# Side-chain swaps in a minibinder against a DUF982 protein

The target was a DUF982 domain-containing protein from Hyphomicrobiales.

Target sequence: MKRAIWDTPITLEDPVTGIMRTVKTVRQARSMLDRSWPAYHGSQYRRAEQICDDALKGGCDGTKARQAFIAAAVEAHFRLS

Starting minibinder: SYKKVAKDFLAKLNKFKVDDPTIKKFVKEIKNLLAKAEGKDVSKKLNEIKDKIAAVGKKETDPEKKKQYRALLKKIVEAQEAFDQAD

Co-folded model of the target and the binder:
């Protein structure tokens, strides 16, 4: 899944703990959406789930998944560094 | 693998020595979670415990206890990152 890897990692500050997390790949982003996301799941979260899934199947380039994940993170009140 | 990540995290928790009974209860809760069924349910429950610890730690006024809460939270986040990378 060579298109699922981002050139530049995304670093997020968790708004509850203040601890930084680094996300480098679509697979990591998809896992974080599934396992480590706040309970509220808005429209950007659901879009990111679908686009990340499509990217992991090779359906779209990882840039779209990266942008969708960023939008979901902003919706969930993470701070980007 | 997921099982290796859980084993490594448990080992780090066993080395995490604190006297505070509230922090000990959180550590025990995490250990019990790691001993149970595996998969994303464990990860979701771990995230819930992380949020509880963060809330309690924000109310703590003793600087040394606040450091212990932060150290535990950091270990949890590192484990979450490792779980995200596991196949």
């Amino acid at each position: 899944m060579k298109r699922a890897i981002w050139d530049t990692p995304i670093t997020l500050e968790d708004p509850v703990t203040g601890i930084m997390r680094t996300v480098k790949t679509v697979r990591q982003a998809r896992s974080m959406l599934d396992r480590s996301w706040p309970a509220y799941h808005g429209s950007q979260y659901r879009r990111a789930e679908q686009i990340c899934d499509d990217a992991l199947k090779g359906g779209c380039d990882g840039t779209k998944a990266r942008q969708a994940f960023i939008a979901a993170a902003v919706e969930a009140h993470f701070r980007l560094s | 693998s997921y099982k290796k990540v859980a084993k490594d995290f448990l080992a780090k928790l066993n080395k995490f020595k604190v006297d505070d009974p509230t922090i000990k209860k959180f550590v025990k809760e995490i250990k019990n979670l790691l001993a149970k069924a595996e998969g994303k349910d464990v990860s979701k429950k771990l995230n819930e415990i992380k949020d509880k610890i963060a809330a309690v730690g924000k109310k703590e006024t003793d600087p040394e206890k606040k450091k212990q809460y932060r150290a535990l939270l950091k270990k949890i986040v590192e484990a979450q990152e490792a779980f995200d990378q596991a196949d």

All structures and outcomes were computed rather than measured, with effects on binding inferred from models of the complex.

## Helix 3 and the C-terminus

The first round tested K44R, which was predicted to be neutral. In binder helix 3, lysine had only grazed target D34 and R35, whereas arginine formed a salt bridge with D34 and a hydrogen bond to its backbone. These bonds brought no evident benefit, and the starting design was kept.

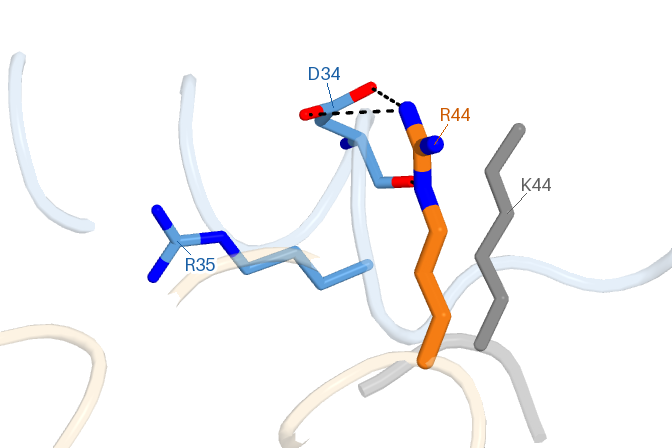
K44R beside target D34 and R35, with the old side chain in gray, the new one in orange and target residues in blue. Throughout, dashed lines are the polar contacts of just the one model drawn; the text follows the consensus of the predictions, so the two can differ.

D87S, in round 2, ranked higher and was carried forward. The binder's terminal aspartate had made no lasting contact, while serine lightly touched target R27, S31 and R35. A small, uncharged side chain may have settled more easily there, although such faint contacts explain little.

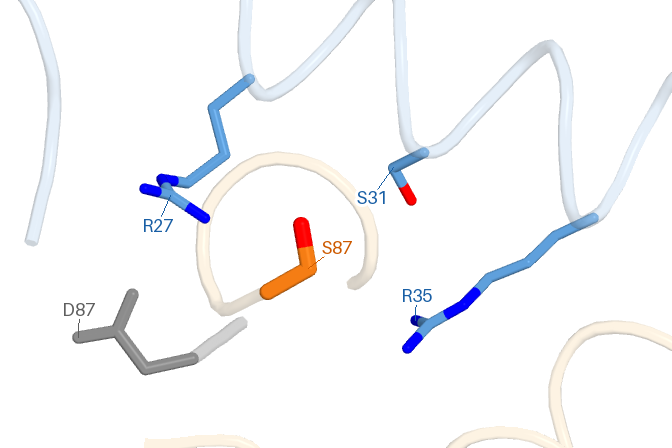
D87S with target R27, S31 and R35.

## Helix 4 and the target strands

Round 3 introduced E81L, and predicted affinity was far lower. The glutamate, in binder helix 4, had hydrogen-bonded to the backbone of target T22, in a strand. With leucine, whose side chain cannot make that bond, the binder could not be placed reliably.

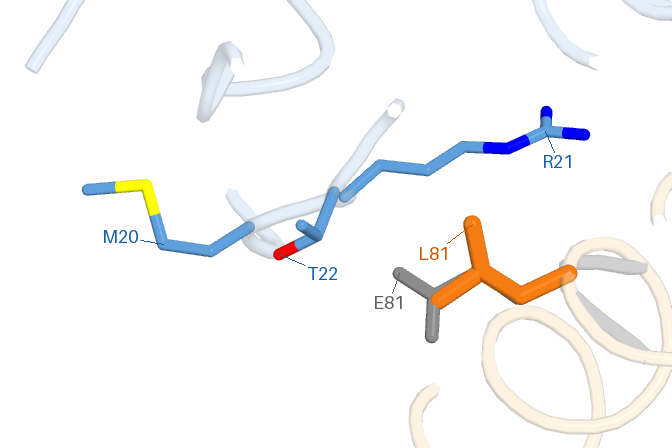
E81L overlaid on the earlier pose, with target M20, R21 and T22.

In round 4, L73I ranked far worse. This leucine of binder helix 4 had only brushed target T17 and I19, yet isoleucine left the binding mode uncertain. Its branching close to the backbone may have suited the helix less well.

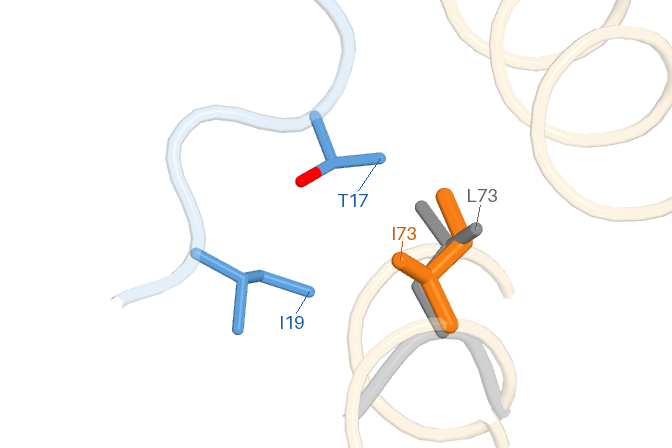
L73I laid onto the earlier pose, near target T17 and I19.

L73H followed in round 5 and was predicted to be strongly deleterious. The polar ring likewise gave no dependable complex. Since leucine's light contacts explained neither result, its shape may have mattered for the binder's own packing.

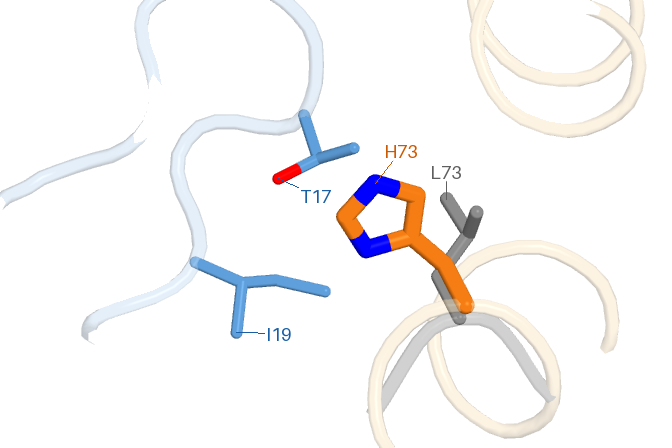
L73H on the earlier pose, with target T17 and I19.

## Across helices 3 and 4

Round 6 combined K44Y+E81D, which ranked lower than the best design so far. Binder K44 had by then rested against target D34 and R35, and E81 had bonded to T22, but the variant's placement was unreliable. Tyrosine removed a positive charge near D34 and aspartate shortened the acid's reach; either could have been responsible.

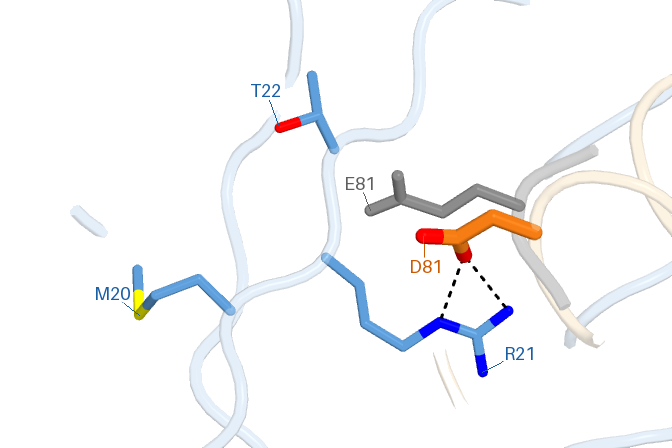
E81D beside target M20, R21 and T22.

For N47D+E81Y, in round 7, predicted affinity fell sharply. N47 of binder helix 3 had lain against S36 in a target loop. The pair added a charge there and replaced the T22-bonding glutamate with a bulky ring. No trustworthy pose emerged, and the two effects could not be separated.

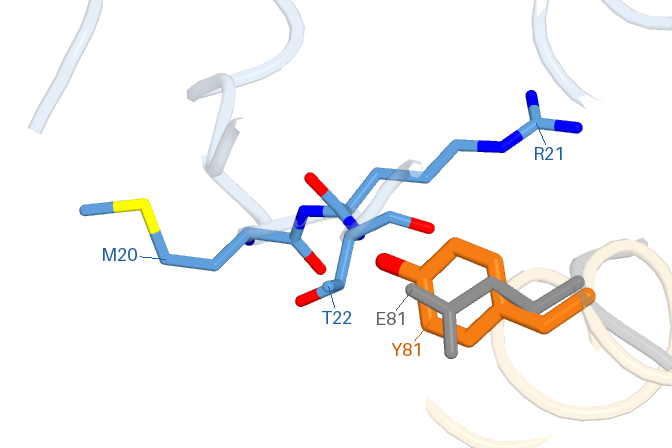
E81Y superimposed on the earlier pose, with target M20, R21 and T22.

Q80N ranked far lower in round 8. The glutamine, in binder helix 4, had leaned on target R21. Asparagine retained the amide but was one carbon shorter, perhaps too short for that contact, and the docking became uncertain.

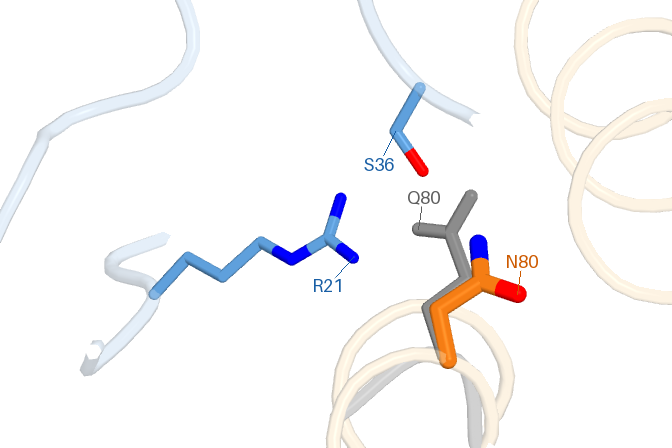
Q80N on the earlier pose, with target R21 and S36.

Round 9 tried Q80Y, which ranked much worse and also yielded no reliable pose. With both a shorter amide and a larger ring disfavored, the site beside target R21 appeared to suit glutamine's length and flexibility.

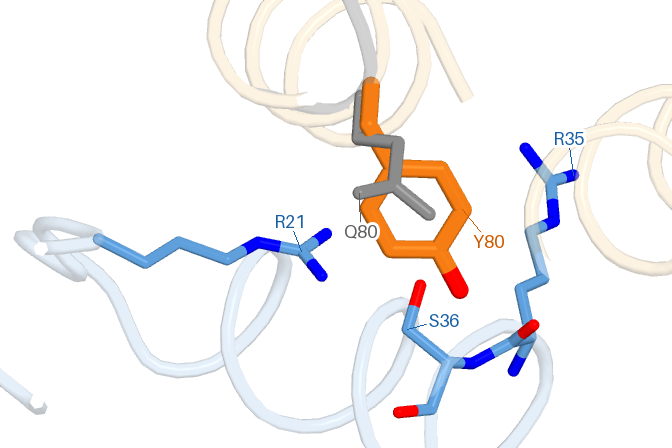
Q80Y overlaid on the earlier pose, with target R21, R35 and S36.

The swap in round 10, N47Q, was predicted to be highly deleterious. Asparagine had fitted against target S36, whereas the longer amide produced no convincing complex. Space beside this loop may have been limited.

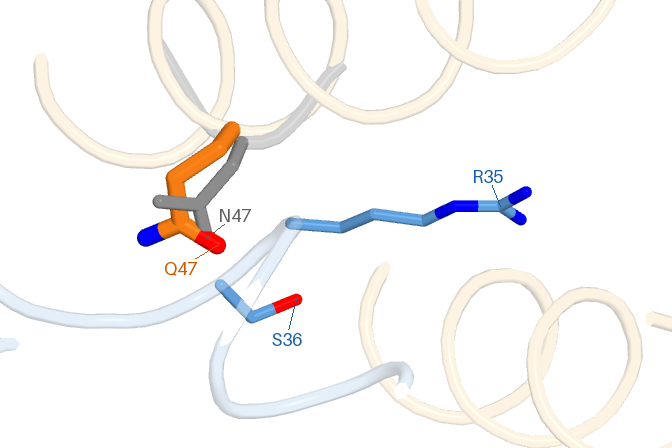
N47Q laid onto the earlier pose, near target R35 and S36.

In round 11, K40W+K44Y ranked worse. Both lysines of binder helix 3 had lain against target R35, and K44 against D34 too, but the aromatic replacements only skimmed R35. Elsewhere, binder D51 met target V16, and binder S87 hydrogen-bonded to target S31 and R35. These gains apparently did not offset looser packing and lost positive charge near D34.

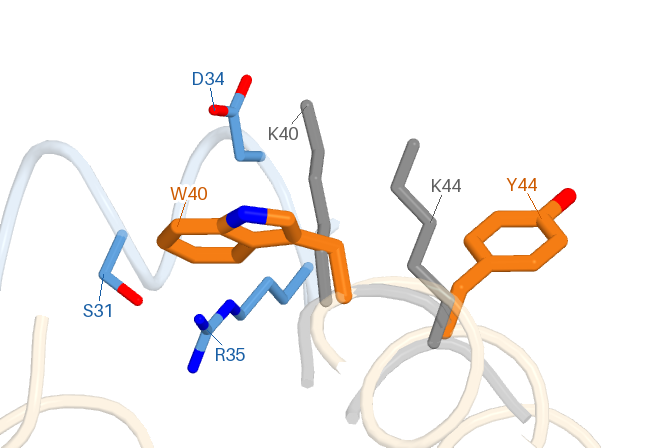
K40W+K44Y with target S31, D34 and R35.

Round 12 paired L73M+E81D, and predicted affinity was much lower. The variant altered the binder leucine near target T17 and I19 and shortened the acid that had reached T22, leaving no credible pose. Both positions had been sensitive to single swaps, so neither could be blamed alone.

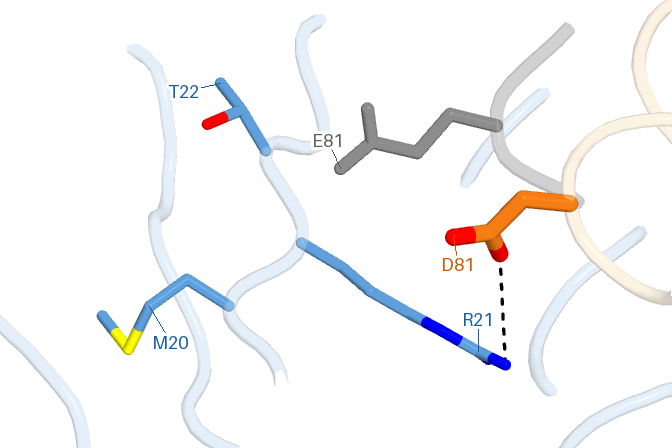
E81D with target M20, R21 and T22.

## The rim of the interface

Y2F+K44R was predicted to be beneficial in round 13 and became the best design so far. In binder helix 1, phenylalanine grazed target R35 as tyrosine had. R44 exchanged lysine's packing against target D34 and R35 for a hydrogen bond to the D34 backbone. Binder K40 moved from R35 to D34, while binder D51 and D84 gained contact with target V16 and M32, respectively. K44R had been neutral alone, but before D87S was present, so the credit could not be assigned to either swap.

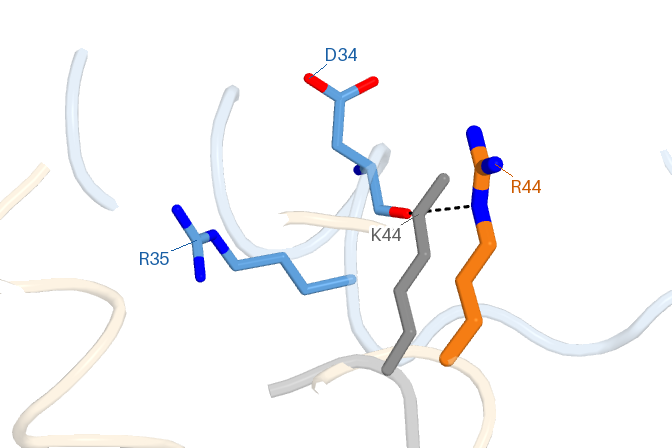
K44R beside target D34 and R35.

Round 14 tested D62S, which ranked about the same and was not retained. Neither side chain in this binder loop made steady contact with the target, consistent with a neutral result, although binder R44 newly lay against target R35.

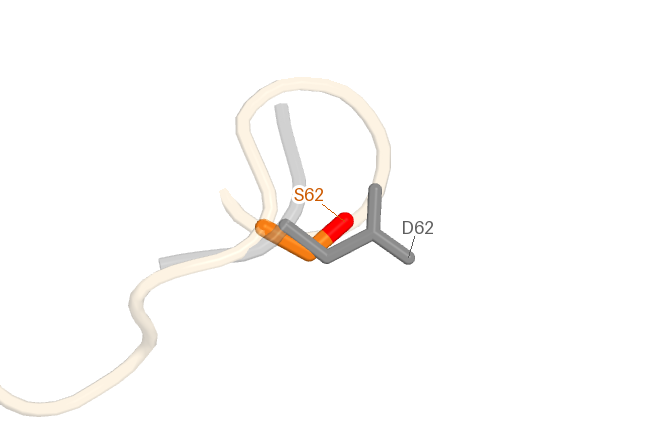
D62S, with no target residue close enough to be drawn.

## The end of helix 4 and its surroundings

In round 15, E81A ranked far lower. Alanine lost the hydrogen bond to the target T22 backbone and merely brushed R21. Binder S43 also lost a hydrogen bond to target R35, and binder D51 its contact with target V16, suggesting that the glutamate helped to seat the wider interface.

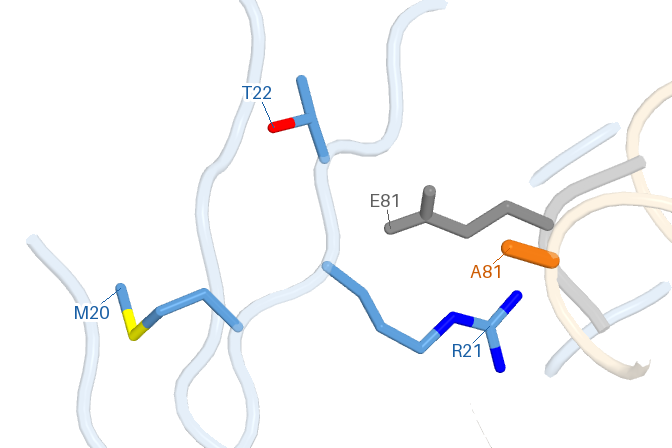
E81A with target M20, R21 and T22.

With D84L, in round 16, predicted affinity was far higher, and the swap was carried forward. The aspartate in binder helix 4 had formed a salt bridge with target R21, hydrogen-bonded to S31 and nestled against Q28, S31 and M32. Leucine kept the packing against Q28 and bonded to it through its own backbone.

The pose shifted as well. Binder K40 and N47 now lay against target R35, and N47 hydrogen-bonded to the target W37 backbone. Binder K40 left target D34, the bond from binder S43 to target R35 disappeared, and so did the salt bridge from binder K50 to target D14. Target R21 now paired with binder E81. Removing a charge pressed against the target helix may have allowed a better overall fit, outweighing the lost bonds.

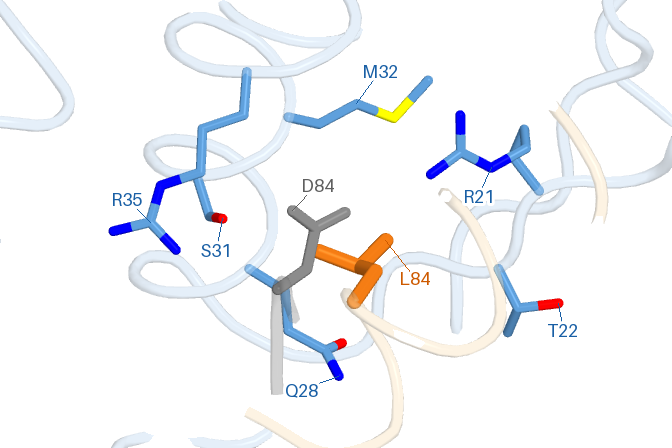
D84L with target R21, T22, Q28, S31, M32 and R35.

E81Q, in round 17, ranked far worse. Glutamine preserved the packing against target R21 and the hydrogen bond to the T22 backbone, but could not form the salt bridge with R21. Binder Q80 also lost its backbone bond to R21, while binder R44 gained contact with target R35. Because the shape was nearly unchanged, the result pointed to a need for negative charge.

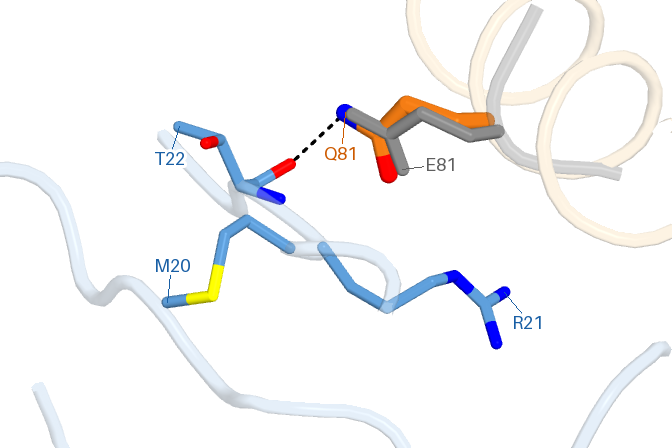
E81Q beside target M20, R21 and T22.

Round 18 combined D51K+E81A, predicted to be strongly deleterious. The pair reversed a charge in binder helix 3 that had lightly touched target A39, and removed the glutamate's bonds to R21 and T22. No reliable pose remained. E81A alone had been very costly earlier, so the effect of D51K was unresolved.

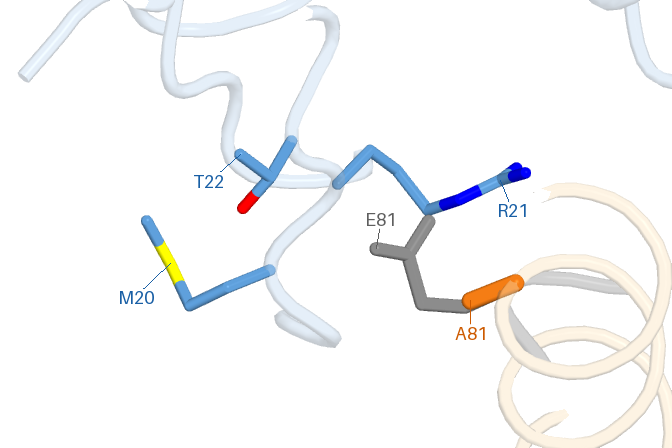
E81A overlaid on the earlier pose, with target M20, R21 and T22.

## What the target wants from a binder

The best design overall carried Y2F+K44R+D84L+D87S. It ranked far higher than the start, and its interface was predicted with confidence.

Final minibinder: SFKKVAKDFLAKLNKFKVDDPTIKKFVKEIKNLLAKAEGKDVSRKLNEIKDKIAAVGKKETDPEKKKQYRALLKKIVEAQEAFLQAS

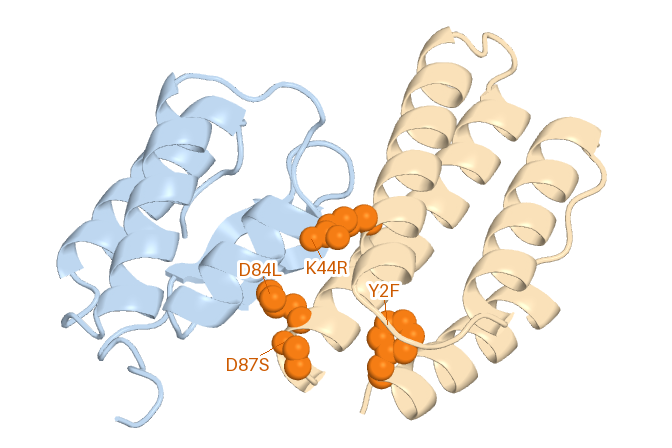
The final complex, with the target in pale blue, the binder in pale orange and side chains that differ from the start as orange spheres.

Along binder helix 4, the predictions favored glutamate at 81, with the charge and reach to engage target R21 and the T22 backbone; every variant that replaced it ranked lower. They favored glutamine at 80, against target R21 and S36, and leucine over aspartate at 84, beside target Q28. Binder K74, V77 and E78 covered target I19, and binder Q85 bonded to target T22 and Q28, although these positions were never varied.

Along binder helix 3, the predictions favored a short amide at 47, against target R35, S36 and W37, and long basic side chains at 40 and 44, against target R35 and D34. Serine was preferred to aspartate at the binder's C-terminus.

The changes to avoid, by the same predictions, were replacing binder E81, resizing Q80, lengthening N47 and placing aromatic rings at both 40 and 44. Binder L73 was also best left alone, despite its faint contact with the target.